# Fitting an antibody to a Corynebacterium helix-turn-helix protein

A helical surface that mixes arginines with exposed hydrophobic side chains poses a chemical problem: a binder must cover the nonpolar parts without leaving buried charges unpaired. Here that surface belonged to a helix-turn-helix domain-containing protein from Corynebacterium, and the binder was an antibody Fv.

Target sequence: MPESPRSPRALYPAWPHDEHVINPAHEVVQRFARAVERLALRTSTSDVARACNLPVATVSSVVRGAAWPSTLTLAKLEHGTGHHLWRVREKKHRIPPQ

Starting antibody: VH: EVQLVQSGAEVKKPGESLKISCKGSGYTFTSYFIGWVRQMPGKGLEWMGIIDPEDSESRYSPSFQGQVTISADKSISTAYLQWSSLKASDTAMYYCARLYISEAGGSFWGQGTLVTVSS VL: DIVMTQSPDSLAVSLGERATINCKSSQSFNGSDKSDNELAWYQQKPGQPPKLLIYWASTRASGVPDRFSGSGSGTDFTLTISSLQAEDVAVYYCQQSQYSPRTFGQGTKVEIK

Predicted structure:
């Protein structure tokens, strides 16, 4: 069943800098993609990939929005770069803590 | 709508200082890096360095390290390129550009600032 | 630094004919997919800043005519203008941003024969 999910780039033509990302989950991924982009601009896509033990294509895919990144890719990017890249907006809890 | 507007042409003598500017408008200035490019007369394009306007962290290409200072003032959406002591070999056109890895957000360059250094 | 070497240094082509510019990198780009190579092509006309034509080796930038195309991967990249127009007289630069620092090729001047 070769049905591809709609990618960030397909939904948002200016990803990761699209100004019309209103879906809250998509916006968090967009901010993640911009954070990765900033690290790659400071060094290079190749340096980020090497630091994270990821293919260059995977890092490039996160930035350009070719696919929604997996949680393993998110973890490898944070671990390898040493940066907190995944940031949810501060909001009141909708599911109360225990 | 997005624009990078650079300061005007400069004619200087060797040993003088100079600070040229690049003002961004039509976008959130601190969301993008600014890079500076040199083009000597009749020559190609050379990346000089980049700056993150959010925290003013700059990085230089090796041949420009220690030769210029790149800075930014985010309160007025402006990046700067600065020499403490100009040389005749600094005669060139200087461009600022908004950087990105993905071109989906567009490509934006300043109009250029011609710097002429002659005795 | 990664050296990008263009060939030829200048090129004279008749209106409506094909112009081909090559760019070779001193280091292979890692990636099996051509769309992941961070190789760009810029056009610069006299007195103007560079204008982006192609990014990621083969993707046309918005508003760029379809007579411009990019191809290649690894170390060898090509810009093709399928039918040269008078307004295409310019200097063309390849640029890599896959490795730090980003670097330009030396440029190729395209003229009408």
């Amino acid at each position: 069943m070769p049905e591809s999910p709609r990618s960030p780039r397909a939904l948002y033509p200016a990803w990761p800098h699209d100004e019309h990302v209103i879906n809250p989950a998509h916006e968090v991924v967009q901010r993640f993609a911009r954070a990765v982009e900033r690290l790659a601009l400071r060094t290079s896509t190749s340096d980020v990939a090497r630091a994270c033990n990821l293919p260059v294509a995977t890092v490039s895919s996160v930035v350009r929005g070719a696919a929604w990144p997996s949680t393993l890719t998110l973890a490898k990017l944070e671990h390898g770069t040493g940066h907190h890249l995944w940031r949810v907006r501060e909001k009141k809890h909708r599911i109360p803590p225990q | 709508e997005v624009q990078l507007v650079q300061s005007g042409a400069e004619v200087k003598k060797p040993g003088e200082s100079l600070k040229i500017s690049c003002k961004g408008s039509g976008y959130t200035f601190t969301s993008y890096f600014i890079g500076w490019v040199r083009q000597m007369p009749g020559k190609g394009l050379e990346w000089m360095g980049i700056i993150d306007p959010e925290d003013s962290e700059s990085r230089y290409s090796p041949s420009f390290q220690g030769q210029v200072t790149i800075s930014a003032d985010k309160s007025i959406s402006t990046a700067y390129l600065q020499w403490s002591s100009l040389k005749a070999s600094d005669t060139a056109m200087y461009y600022c550009a908004r950087l990105y890895i993905s071109e989906a957000g567009g490509s934006f360059w300043g109009q250029g600032t011609l710097v002429t250094v002659s005795s | 630094d990664i050296v990008m070497t263009q060939s030829p240094d200048s090129l004279a082509v008749s209106l409506g004919e094909r112009a081909t510019i090559n760019c070779k990198s001193s280091q292979s780009f890692n990636g099996s997919d051509k769309s992941d190579n961070e190789l760009a092509w810029y056009q610069q006309k006299p007195g103007q800043p560079p204008k982006l034509l192609i990014y990621w080796a083969s993707t046309r930038a918005s508003g760029v005519p379809d007579r411009f195309s990019g191809s290649g991967s690894g170390t060898d990249f090509t810009l093709t203008i399928s039918s040269l127009q008078a307004e295409d007289v310019a200097v063309y630069y390849c640029q890599q941003s896959q490795y730090s620092p980003r670097t330009f090729g030396q440029g190729t001047k395209v003229e009408i024969k």

Every structure and binding effect described here was predicted by computation, and none was measured. HC and LC mark the antibody's heavy and light chains, each numbered sequentially. Each mutant was made from, and compared with, the template, meaning the best design so far.

## HC I101S

HC I101, in CDR-H3, lay against target E37, A40, L41 and V63. The computed guess was that serine weakened binding. No reliable pose emerged, but shortening this side chain in the starting loop plausibly uncovered a hydrophobic patch.

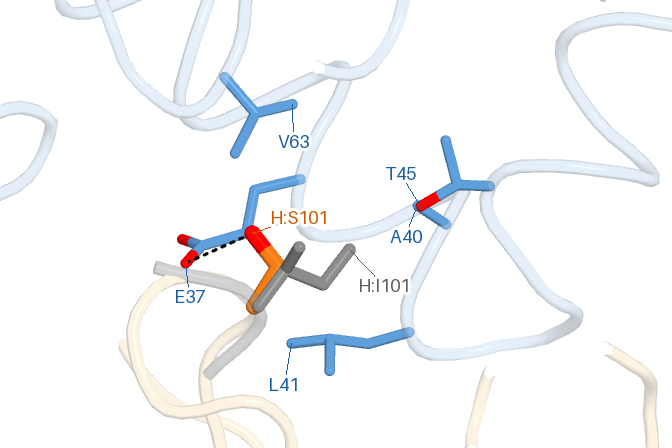
HC I101S is shown with the old side chain gray, the new one orange, and target E37, A40, L41 and V63 blue. Throughout, dashed lines are the polar contacts of just the one model drawn; some don't hold up in repeat predictions, and the text doesn't count them.

## HC S102G and A104E, LC S35K and Y99F

HC S102 grazed target E37 and its surroundings, and HC A104 touched target A14. The LC S35 backbone hydrogen-bonded to target R64, while LC Y99 rested on target S46. With these replacements, the antibody was expected to bind less tightly. Its placement was uncertain, and no single replacement could be blamed.

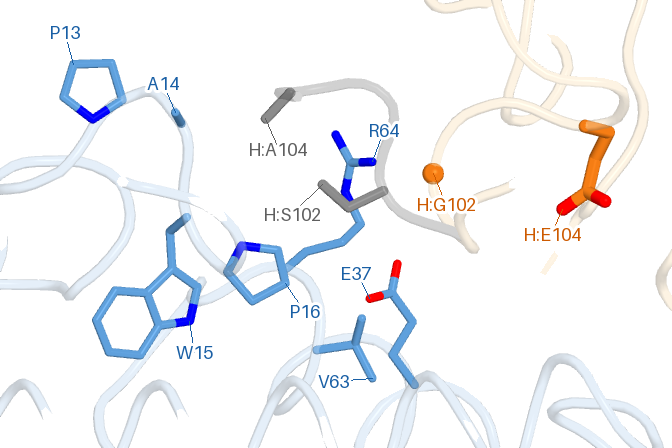
HC S102G and A104E appear near target A14, W15, P16 and E37.

## HC E54Y

HC E54, in CDR-H2, only brushed target R38. Our model estimated that tyrosine diminished binding. The new contacts were unresolved, although losing a negative charge near an arginine may have reduced attraction.

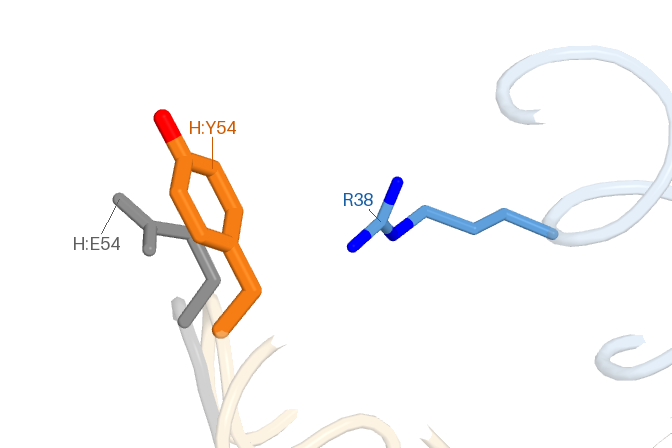
HC E54Y is drawn beside target R38.

## LC D33W and Y99F

LC D33, in CDR-L1, had no consistent target partner, and LC Y99, in CDR-L3, touched target S46. For this mutant, predicted binding deteriorated sharply. No dependable structure resulted. Bulky tryptophan might have disturbed its loop, but the two replacements were not separated.

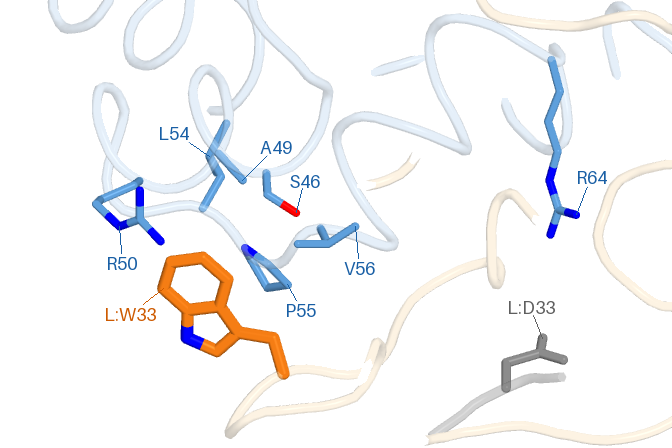
LC D33W is overlaid on the earlier pose, near target R50, V56 and R64.

## LC S35E

LC S35, in CDR-L1, held target R64 through its backbone. According to the prediction, glutamate made the antibody worse at holding the target. Without a trustworthy pose the cause remained open, though another acid beside LC D33 and D36 may have strained the loop.

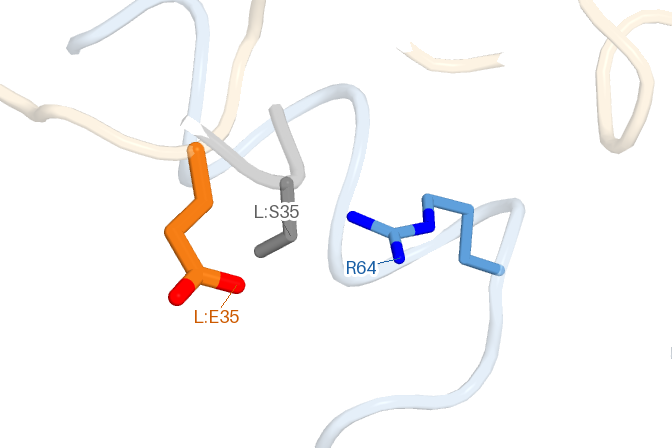
LC S35E is shown with target R64.

## LC N30D, D36N, W56S and S100A

LC N30 skimmed target V56, and LC D36 touched target A57 and salt-bridged target R64. LC W56 also leaned on that arginine, while LC S100 hydrogen-bonded to the target T43 backbone. The model's guess was that these replacements left binding about unchanged, so they were not kept.

The LC D36 salt bridge vanished, but LC E38 formed one with target R64, and LC S56 hydrogen-bonded to it. LC A100 kept only packing against target T43. Gains and losses may have cancelled.

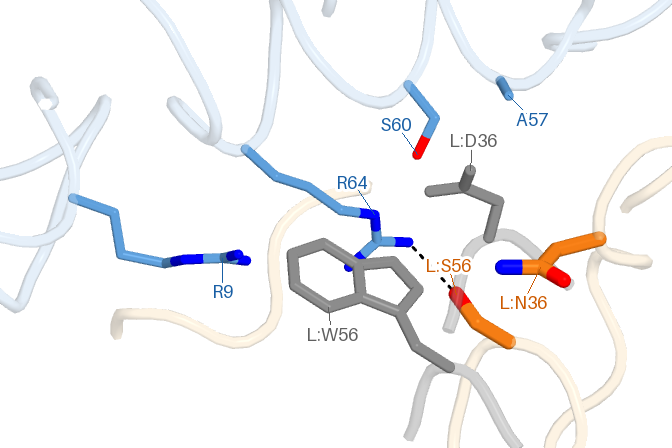
LC D36N and W56S appear with target R9, A57, S60 and R64.

## HC L99F

HC L99, at the start of CDR-H3, made glancing contact with target L41. With phenylalanine, the antibody was expected to bind far less tightly. The complex could not be modelled with confidence; perhaps the rigid ring did not fit the loop's base.

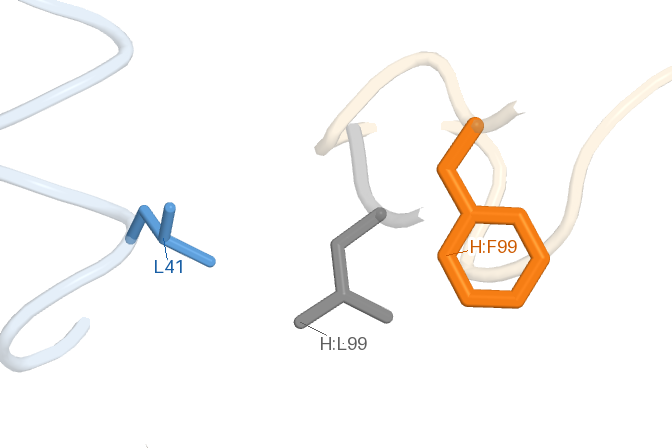
HC L99F is drawn next to target L41.

## HC S102G, LC D36S

HC S102 lightly touched target W15, P16, E37 and R64, while LC D36 met target A57 and paired with target R64. Our model estimated that these replacements boosted binding, and the mutant became the template.

The HC G102 backbone now hydrogen-bonded to target E37, possibly because glycine permits unusual backbone angles. LC S36 retained contact with target A57 but gave up the salt bridge. Credit belonged to the pair.

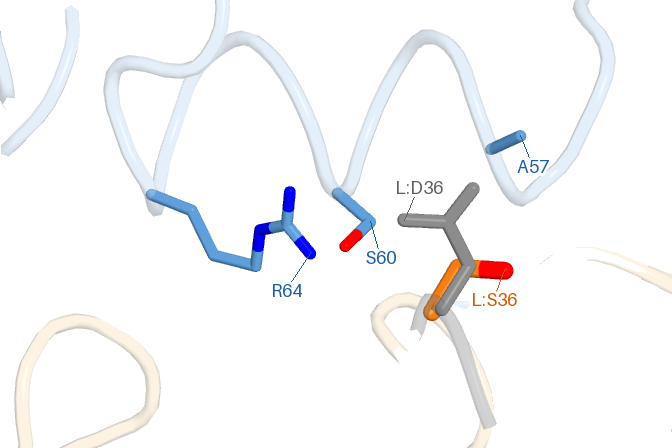
LC D36S is shown near target A57, S60 and R64.

## HC L99I and Y100R, LC Y99A and S100D

HC L99 grazed target L41, and HC Y100 lay on target H17. LC Y99 covered target S46, and LC S100 brushed target T43, S44 and D47. For this mutant, modelled binding deteriorated.

HC R100 still touched target H17 and hydrogen-bonded to the target W15 backbone, but LC A99 no longer reached target S46. That loss, or placing an acid near target D47, may have outweighed the new bond.

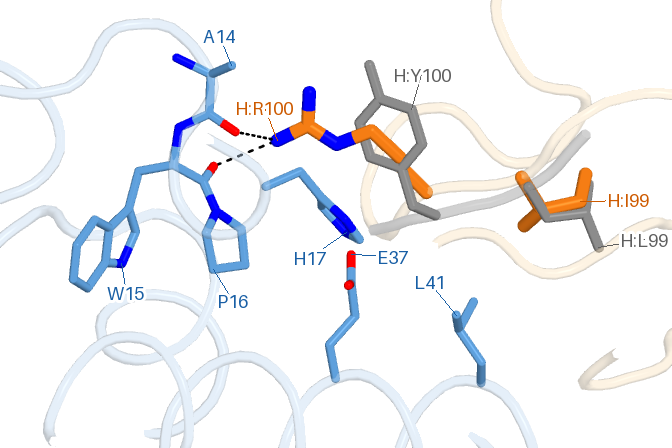
HC Y100R and L99I appear with target W15, H17 and L41.

## LC S36I

LC S36 sat against target A57. According to the prediction, isoleucine made the antibody worse at holding the target. It reached target M1, V56, A57 and S60, yet LC S35 lost a hydrogen bond to target R64, and LC W56 left target S60. The extra bulk seemingly came at its neighbors' expense.

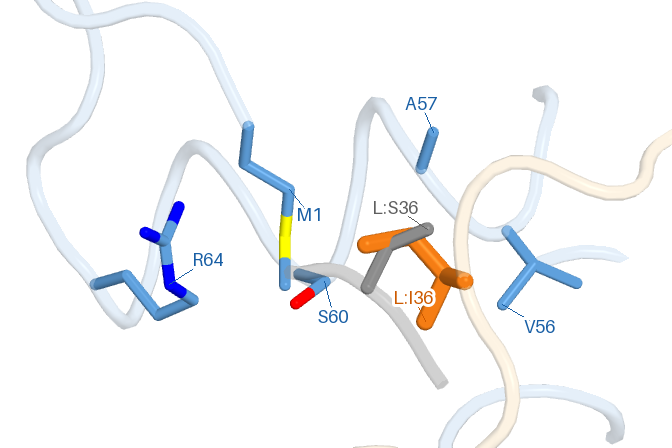
LC S36I is drawn among target M1, V56, A57, S60 and R64.

## HC E57D, Y100G and I101S, LC Y99F

HC E57 touched target R42, HC Y100 met target H17, and HC I101 covered target E37, A40, L41 and V63. LC Y99 rested on target S46. The computed guess was that these replacements strengthened binding, and all four entered the template.

HC D57 salt-bridged target R42, and LC F99 preserved the ring's contact. HC S101 held target E37 but abandoned the hydrophobic patch. HC I101S had been unfavorable alone, so the new salt bridge or a more flexible, glycine-rich loop may have compensated.

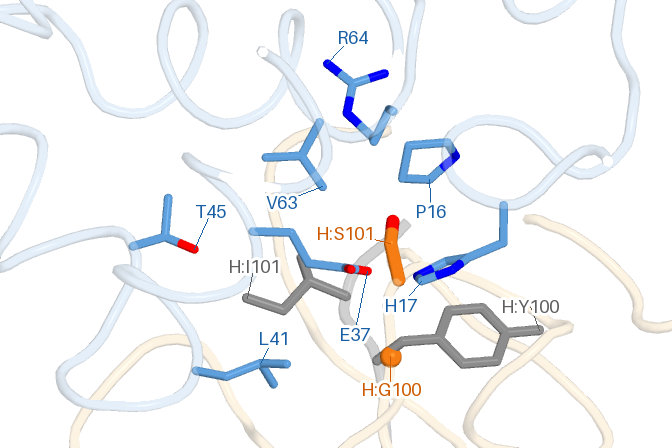
HC I101S and Y100G are shown with target H17, E37, L41 and V63.

## HC E103L

HC E103, in CDR-H3, had no lasting contact with the target. With leucine, the antibody was expected to bind more tightly, and this mutant became the template.

HC L103 settled on target L41 and V63, and the backbone hydrogen bond to target E37 shifted from HC S101 to G102. Leucine probably helped by shielding from water the nonpolar surface that HC I101 had once covered.

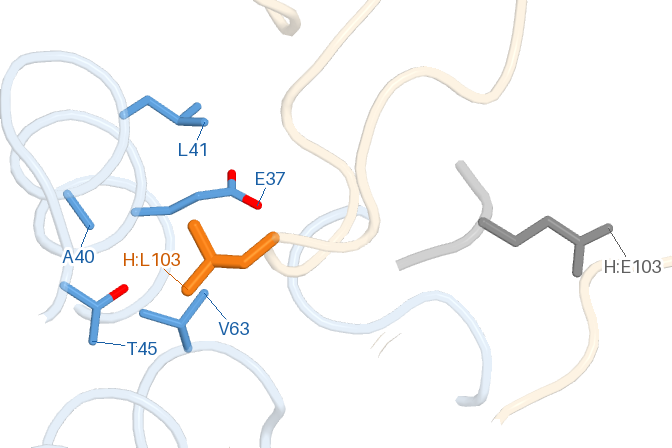
HC E103L appears near target L41 and V63, with the old antibody overlaid on the new pose.

## LC S35E on the updated template

The LC S35 backbone still bonded to target R64. Our model estimated that glutamate did not appreciably change binding, and serine stayed. LC E35 kept that bond and added salt bridges to target R9 and R64, perhaps only repaying the cost of dehydrating the charges. The absence of LC D36 might explain why it was now tolerated.

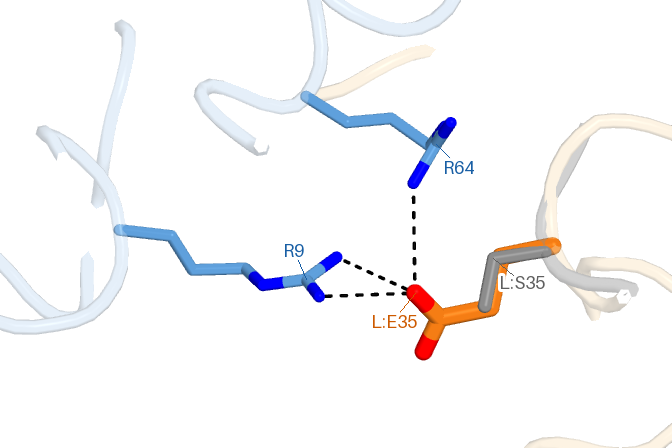
LC S35E is drawn with target R9 and R64.

## HC Y32F

HC Y32, in CDR-H1, leaned on target H17. For the phenylalanine mutant, predicted binding persisted essentially unchanged, and the template stood. The same contact remained, suggesting that the hydroxyl contributed little.

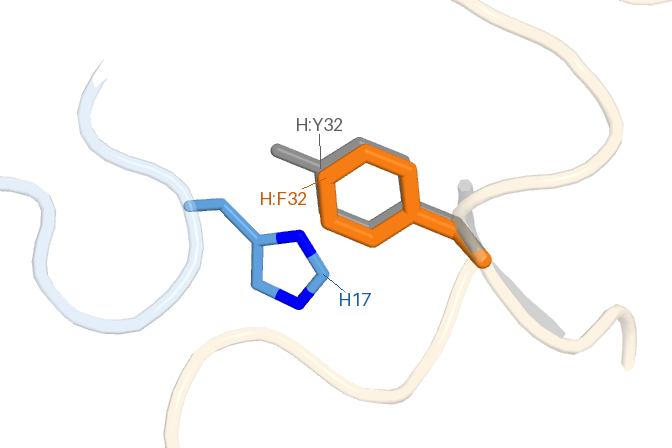
HC Y32F is shown beside target H17.

## HC F33D, LC S36T, Y55F and F99I

HC F33 spanned target R38, L41 and R42. LC S36 and F99 touched target A57 and S46 respectively, and framework residue LC Y55 grazed target R9. According to the prediction, these replacements made the antibody far worse at holding the target. No credible pose remained. Losing the HC F33 ring was a plausible cause, though never tested alone.

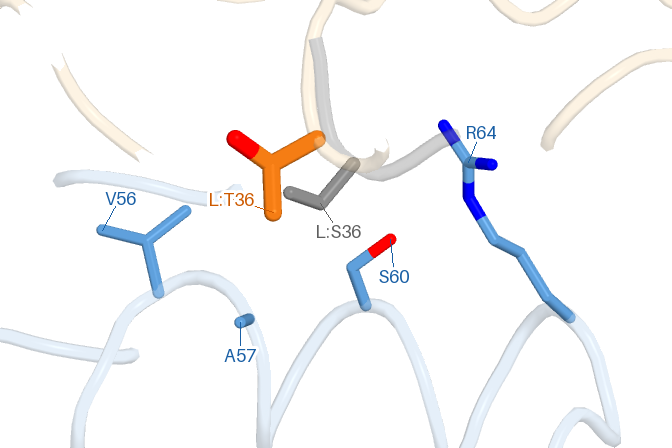
LC S36T appears near target V56, A57, S60 and R64.

## HC G102Y

HC G102 bonded to target E37 through its backbone. The model's guess was that tyrosine weakened binding. HC Y102 merely brushed that glutamate and the bond disappeared, suggesting that a large side chain disfavored the required loop shape.

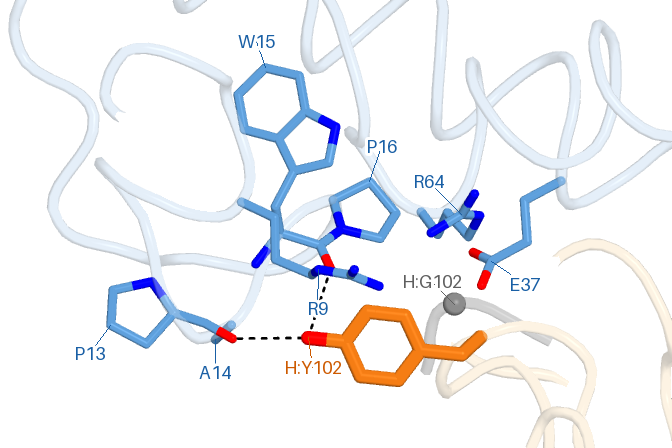
HC G102Y is drawn with target W15, P16, E37 and R64.

## HC G100T, S101I, L103A and A104F

HC G100 and S101 skimmed target E37, HC L103 covered target L41 and V63, and HC A104 had no stable partner. With these replacements, the antibody was expected to bind less tightly.

HC I101 reclaimed the hydrophobic patch and HC T100 met target H17, while HC A103 and F104 made no lasting contact and LC W56 left target R9. These exchanges did not clearly explain the decline.

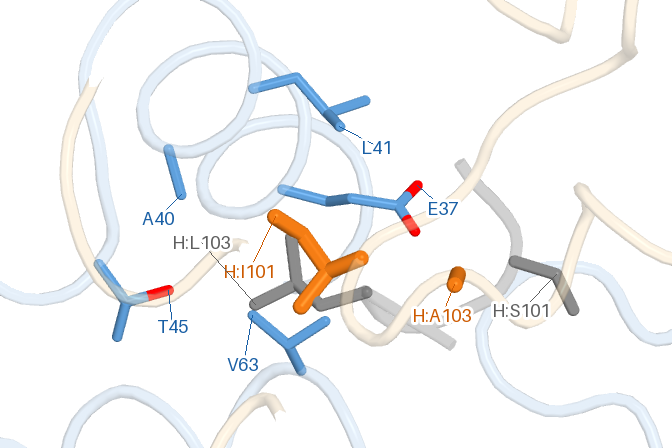
HC S101I and L103A appear near target E37, L41 and V63, with the old antibody overlaid on the new pose.

## The resulting design

The best design was the template established by HC E103L. It carried HC E57D, Y100G, I101S, S102G and E103L with LC D36S and Y99F. It was predicted to bind far better than the starting antibody, through a confidently modelled interface.

Final antibody: VH: EVQLVQSGAEVKKPGESLKISCKGSGYTFTSYFIGWVRQMPGKGLEWMGIIDPEDSDSRYSPSFQGQVTISADKSISTAYLQWSSLKASDTAMYYCARLGSGLAGGSFWGQGTLVTVSS VL: DIVMTQSPDSLAVSLGERATINCKSSQSFNGSDKSSNELAWYQQKPGQPPKLLIYWASTRASGVPDRFSGSGSGTDFTLTISSLQAEDVAVYYCQQSQFSPRTFGQGTKVEIK

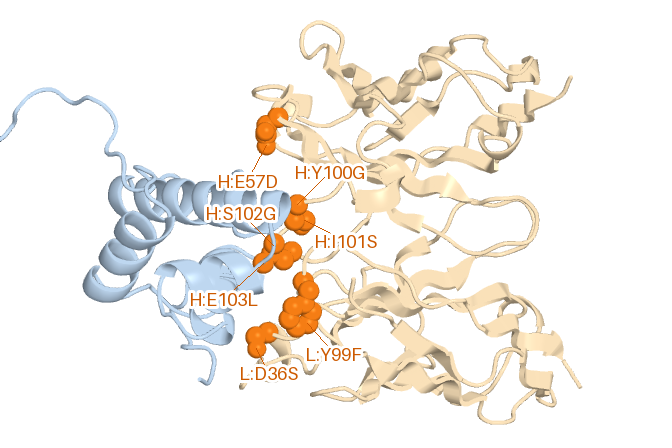
The whole complex shows the target in pale blue and the antibody in pale orange, with replaced side chains as orange spheres.

## What this target wants from a binder

The predictions favored aspartates at HC 52, 55 and 57 around target R38 and R42, alongside an aromatic ring at HC 33. In CDR-H3, they favored leucine at HC 103 over target L41 and V63, preceded by small residues, including a glycine at HC 102 whose backbone reached target E37. On the light chain, the preferred arrangement put a small serine at LC 36 against target A57, a ring at LC 99 against target S46, and LC D33, S35 and W56 around target R64.

The predictions argued against added bulk at HC 99, HC 102 and LC 36, and against trading the acid at HC 54 for tyrosine. Evidence against removing the rings at HC 33 and LC 99, or adding tryptophan at LC 33, came only from combined replacements. Extra contacts, even salt bridges, did not by themselves ensure better predicted binding.